# Replacements in a minibinder against a DUF4156 domain-containing protein from Pelistega ratti

Target sequence: MRKQTLKFLPIVGSILFITGCIHTQPFIPKALNEDAKGITTVRSTPYGCKVLGEVEGKDAIPETSPNVKIVSRHKDVMREGALNDLRNNAVTITGKKNRITLRIIDEKPICRYSGLPNQDCPVDSRVSDAYIITAQIFECGEK

Starting binder sequence: DILEKIEELIKIFLEDEGVDFNDIYYDVINYYMYILGGNKSDKEILKEIKQFVKEAIEIIKSEQ

This is the structural model for those sequences.
Amino acid sequence: MRKQTLKFLPIVGSILFITGCIHTQPFIPKALNEDAKGITTVRSTPYGCKVLGEVEGKDAIPETSPNVKIVSRHKDVMREGALNDLRNNAVTITGKKNRITLRIIDEKPICRYSGLPNQDCPVDSRVSDAYIITAQIFECGEK
Amino acid sequence: DILEKIEELIKIFLEDEGVDFNDIYYDVINYYMYILGGNKSDKEILKEIKQFVKEAIEIIKSEQ
């Protein structure tokens, strides 16, 4: 009298209430790929390393459309996405998951003003268009 | 005019919310410029702006 049959059908139906139709949403930053977790960043030229090239990382808020209404984000969130993209791209370009260090050369928040993209952001503003990071790629240590 | 009404609407909804006007203003104007091309009346535009402002305030507050 204790053996139960499997019935979880009703629980799945409740999730539909949460997904609402067209609402304004926060920006979701680009995720770090598993194979990029070993890529590090520095601000100055690392010792014992050779330059392999340059890489760019970018995250961007999509344009508003009938199905997409996204609020700008704090620069730290946009920077997180751009950094993740930077490290992901470093793996793609080099084919290497380890012994790669990125020296950040430049980073720039980009804003949208009166519907016009690619504008300078005010100091300490939220980011409404994109965040872009440029870095040198270094390979460090022995094979 | 409609821009003055939009700005006043933002200020009303920001009252006591702890959100700075400049944190939301550009988002609202960018949205206004998008819906303006849809050939809507000022009443319809203000209704859509009002809903956007309410939703955007809640998002910005959740990040603080």

All structures and changes in binding described here were computed, not measured.

## 1. I59→V

As a result of I59→V, predicted affinity toward the target was lost. I59, in the binder's third helix, had packed against the target's strand residues T24, Q25, P26 and V71. Valine, one carbon shorter, reached only P26 and V71, suggesting that it underfilled the site.

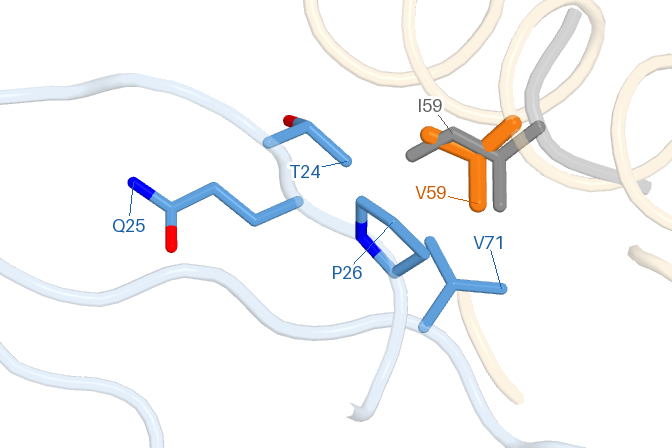
I59→V beside target T24, Q25, P26 and V71, with the old side chain gray, the new one orange and target residues blue. These views use one predicted model apiece and draw its polar contacts as dashes; the text follows the consensus of the predictions, so the two can differ.

## 2. Y26→V + M33→Y + Y34→D

The Y26→V + M33→Y + Y34→D variant's affinity was estimated to be higher than that of the starting design, and it became the best design so far. All three replacements lay in the second helix. V26 still packed on target Y113, while Y33 extended methionine's contact with target S114 to G115.

Y34 had rested against target T64 and S65. Aspartate packed on and hydrogen-bonded to T64, and formed salt bridges with target K69 and R112. This charge pairing plausibly helped, although the variant did not separate the replacements' effects.

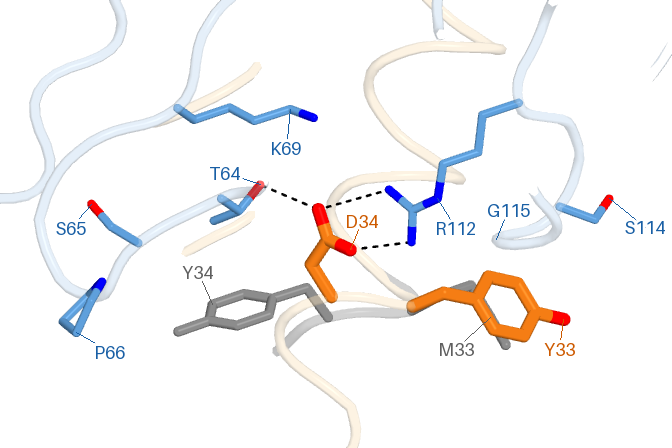
Y34→D and M33→Y with target T64, K69, R112, S114 and G115.

## 3. N30→H + F52→I + I59→K

The N30→H + F52→I + I59→K variant showed far poorer predicted binding. N30, in the second helix, had packed on target R112 and hydrogen-bonded to the backbone of R112, S114 and G115. F52, in the third, had packed on target T24 and K69, and I59 on the T24–P26 strand and V71. No reliable pose emerged, so the loss could not be traced to one replacement.

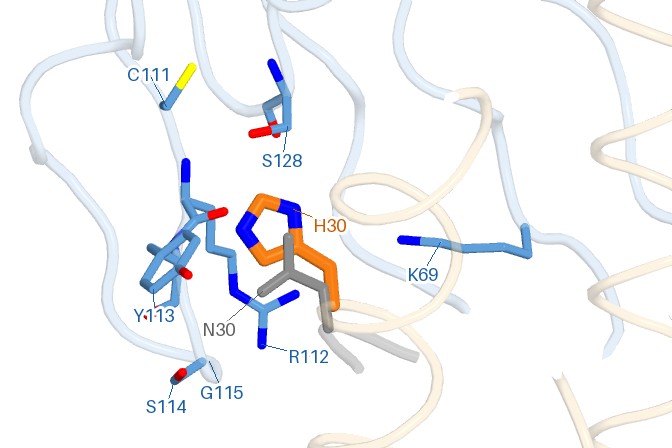
N30→H near target R112, S114 and G115, with the variant laid onto the earlier design's pose.

## 4. I59→V

The I59→V variant, now set against the design from variant 2, was predicted to be a much weaker binder. The pose shifted, and valine met target I22 and I70 instead of T24, Q25, P26 and V71. Binder N22 and D23 gained hydrogen bonds to target R126, but binder N30 lost its bonds to the R112 and G115 backbone. Isoleucine's full bulk may have helped hold the binder in register.

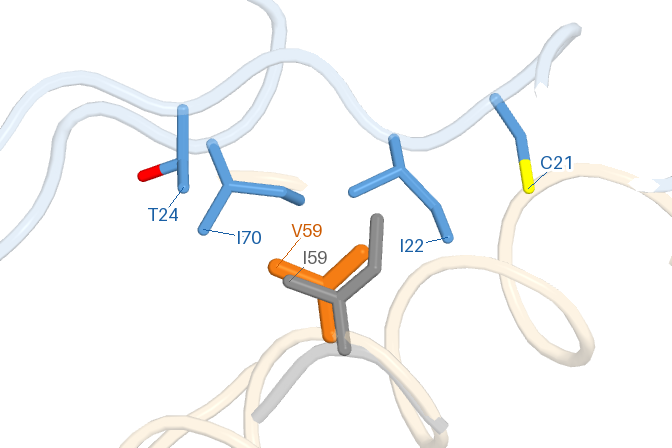
I59→V near target I22, T24 and I70, with the old binder laid onto the new pose.

## 5. I29→T + Y31→W + F52→E

With I29→T + Y31→W + F52→E, computed affinity fell sharply. Binder I29 had only grazed target S114, Y31 had packed on target T64 and K69, and F52 on T24 and K69. Exchanging a packed aromatic ring for a carboxylate could have been costly, but the complex was too uncertain to assign a cause.

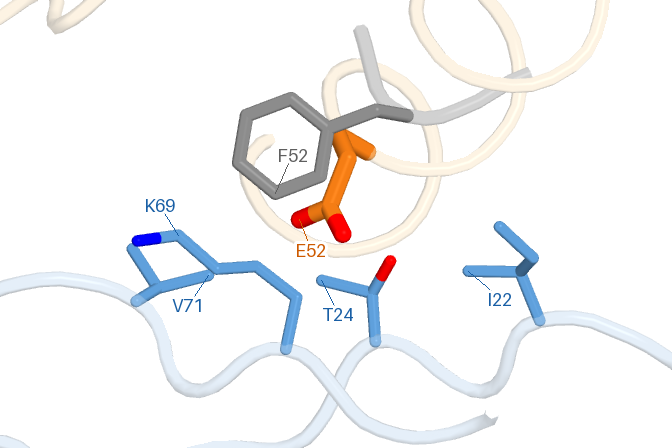
F52→E near target I22, T24, K69 and V71, with the variant laid onto the earlier design's pose.

## 6. Y31→T

The Y31→T variant's affinity was estimated to exceed that of the best design so far, and the replacement was carried forward. Threonine kept tyrosine's contact with target K69 but no longer touched T64. Binder D34 gained a hydrogen bond to the T64 backbone and F52 gained packing on target V71, while D23 lost its packing on target R126. The smaller side chain may have let neighboring residues settle closer to the target.

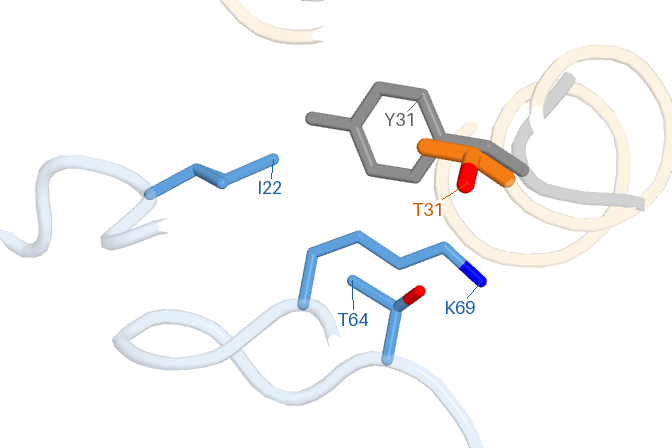
Y31→T with target I22, T64 and K69.

## 7. E63→S

The E63→S variant showed essentially unchanged predicted binding and was not kept. The binder's E63, at the end of the third helix, had packed on target R73 and formed salt bridges with R73 and R126. Serine made no lasting contact, while binder I35 gained packing on target K69. The salt bridges apparently added little, as is common where water competes for charged groups.

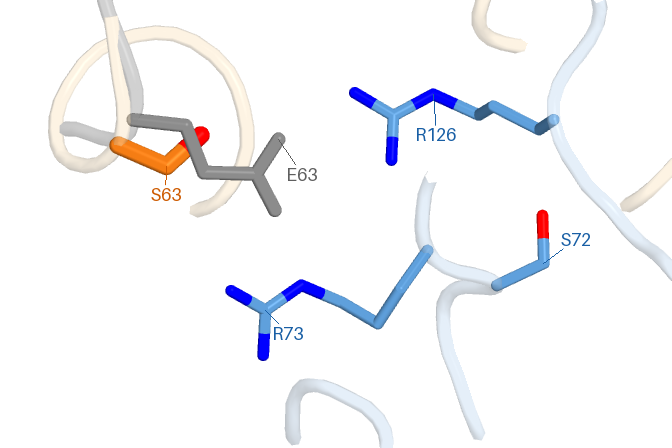
Binder E63→S with target S72, R73 and R126.

## 8. D34→Y

The D34→Y variant, set against the best design so far, was modelled as a far weaker binder. The restored tyrosine packed on target T64 and S65, but lacked aspartate's hydrogen bonds to T64 and its salt bridge with R112. Those interactions seemed to outweigh any repulsion between aspartate and the target's nearby E63, supporting a role for D34 in the gain of variant 2.

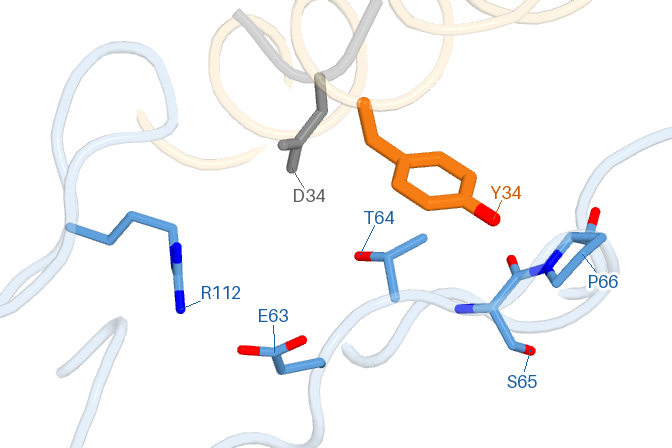
D34→Y with target E63, T64, S65 and R112.

## 9. I29→F

As a result of I29→F, predicted affinity declined. In the best design so far, I29 of the second helix packed on the target's loop residue S114, which phenylalanine only brushed. Binder D23 regained contact with target R126, but this did not compensate. The flat ring may have fitted the loop less well than isoleucine.

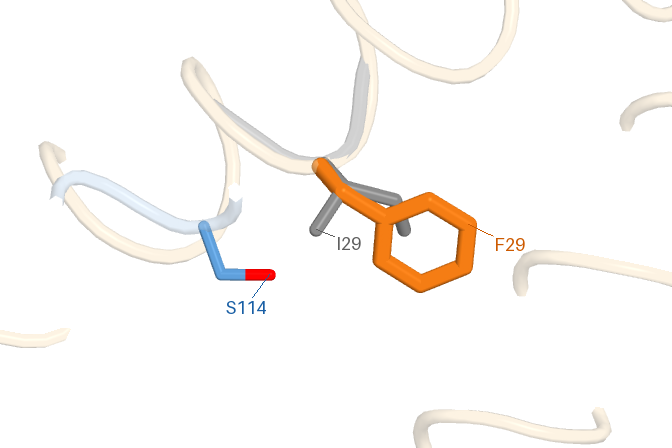
I29→F beside target S114.

## 10. N30→Y + I35→F + F52→Y

The N30→Y + I35→F + F52→Y variant's affinity was estimated to be far below that of the best design so far. Each replacement added bulk: at N30's hydrogen bonds to the target backbone, at I35, which had no steady contact, and at F52's packing on target T24, K69 and V71. Crowding was possible, but no dependable pose was available to show it.

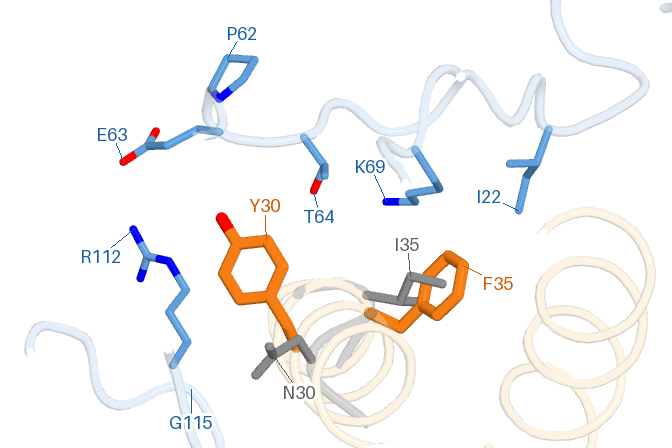
N30→Y and I35→F with target I22, T64, K69, R112 and G115.

## 11. N30→Y

The variant carrying N30→Y alone showed much poorer predicted binding. Tyrosine still packed on target R112, but the hydrogen bonds to the backbone of R112, S114 and G115 disappeared. Binder V26 also left target Y113, and D34 lost its packing and backbone bond at target T64, though it gained a salt bridge with K69. Asparagine's compact amide, which both donates and accepts hydrogen bonds, appeared particularly suited to this stretch of backbone.

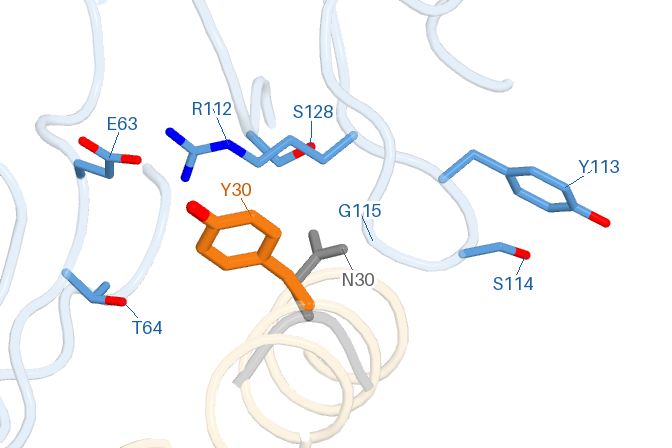
N30→Y with target R112, Y113, S114 and G115.

## 12. D23→Q + Y33→W + A56→L

The D23→Q + Y33→W + A56→L variant was predicted to bind far more weakly than the best design so far. Binder D23 had lain at the fringe of target H74 and R126, Y33 had packed on S114, and A56 had just reached T24 and V71. Leucine may have lacked room between F52 and I59 on the third helix, but the binder could not be placed reliably and the cause remained open.

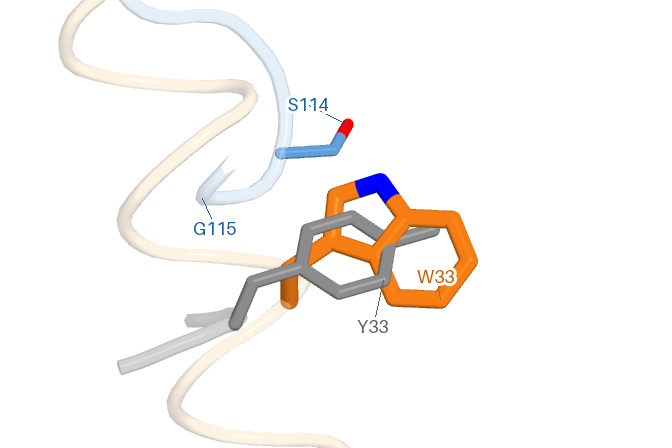
Y33→W with target S114 and G115.

## 13. N30→D + F52→Y + A56→S

With N30→D + F52→Y + A56→S, much of the computed affinity was lost, and no trustworthy pose was found. Aspartate resembles asparagine in shape but cannot donate hydrogen bonds to the target's backbone carbonyls around R112–G115. The other replacements added hydroxyls where binder F52 and A56 had faced target T24 and V71. Any of these could have contributed.

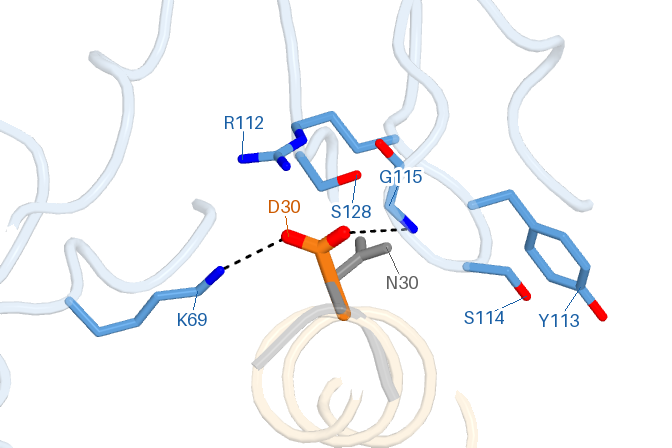
N30→D with target R112, Y113, S114 and G115.

## 14. I59→Q

The I59→Q variant's affinity was estimated to be much lower than that of the best design so far. Glutamine kept the packing on target P26 and V71 and formed hydrogen bonds to T24 and the Q25 backbone. However, binder E55 lost its bond to the T24 side chain, and D34 its bonds to target T64. Together with the valine results, this suggested that the site favored a nonpolar side chain of isoleucine's size over new polar contacts.

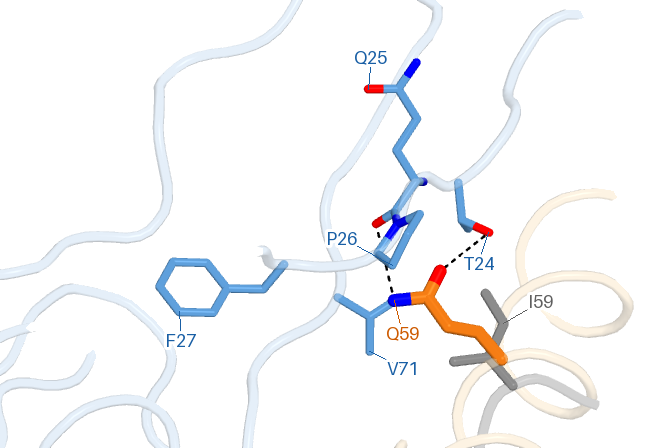
I59→Q with target T24, Q25, P26 and V71.

## 15. N30→D + I35→V + E63→L

The N30→D + I35→V + E63→L variant showed far poorer predicted binding and no well-defined pose. Binder I35 had made no steady contact, and the salt bridges from binder E63 to target R73 and R126 had appeared dispensable in variant 7. Loss of the N30 amide was therefore the likeliest cause, although N30→D was never tested alone.

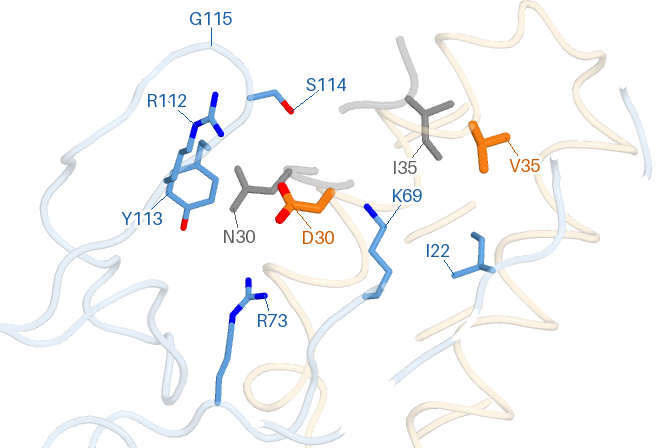
N30→D and I35→V with target I22, K69, R112, S114 and G115.

## 16. I60→M

The I60→M variant, set against the best design so far, was predicted to be a roughly equivalent binder and was not retained. Methionine packed on target V71 and R126, as isoleucine had from this third-helix position. Binder D23 gained contact with R126, while F52 lost contact with V71. The site seemed to accept either hydrophobic shape.

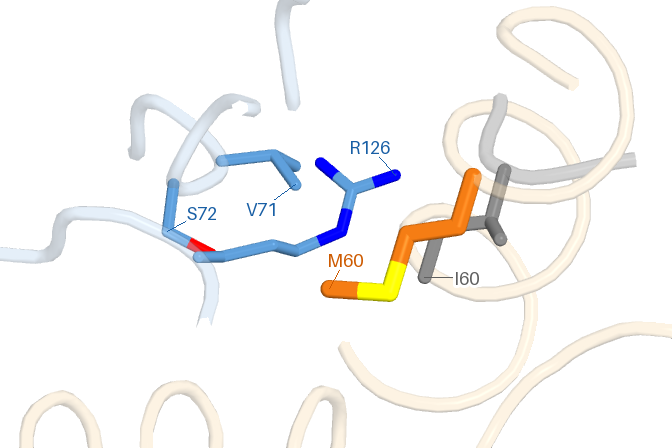
I60→M with target V71, S72 and R126.

## 17. D23→E + Y33→T + D34→Y

As a result of D23→E + Y33→T + D34→Y, predicted affinity dropped steeply. Binder E23 remained marginal, skimming target S72 and R126, and T33 kept the contact with S114. Y34 packed on target T64, S65 and P66 and hydrogen-bonded to the S65 backbone, but the R112 salt bridge and the bonds to T64 were gone. Given variant 8, D34→Y could have sufficed to explain the loss.

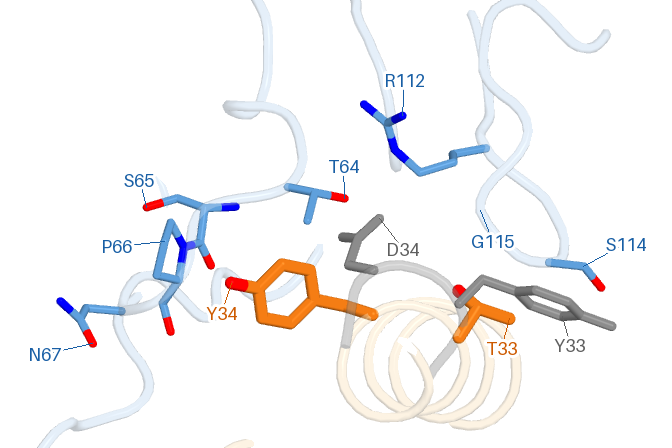
D34→Y and Y33→T with target T64, S65, P66, R112 and S114.

## Final design and what the predictions favored

The best design overall was variant 6, carrying Y26→V + Y31→T + M33→Y + Y34→D. Its complex was modelled with confidence, and it was predicted to bind far better than the starting design.

Final binder sequence: DILEKIEELIKIFLEDEGVDFNDIYVDVINTYYDILGGNKSDKEILKEIKQFVKEAIEIIKSEQ

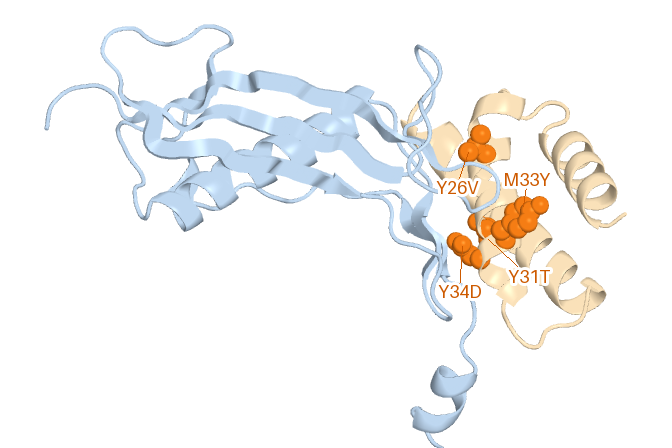
The final complex, with the target pale blue, the binder pale orange and side chains that differ from the start as orange spheres.

On the binder's second helix, the predictions favored a compact amide at N30 for the target's R112–G115 backbone, and a short acid at D34 for target T64 and R112. Threonine was preferred to tyrosine at position 31, beside target K69, and isoleucine to phenylalanine at position 29, against S114. On the third helix, they favored the nonpolar bulk of I59 against target T24–P26 and V71. Position 60 accepted isoleucine or methionine, and the salt bridges of binder E63 appeared optional.

Binder D27 and E55 hydrogen-bonded to target S72 and T24, respectively, but were never varied. V26, Y33 and F52 provided packing but were changed only in combinations, so their individual requirements remained uncertain. The predictions argued most clearly against tyrosine at positions 30 and 34, and against shortening I59 or making it polar.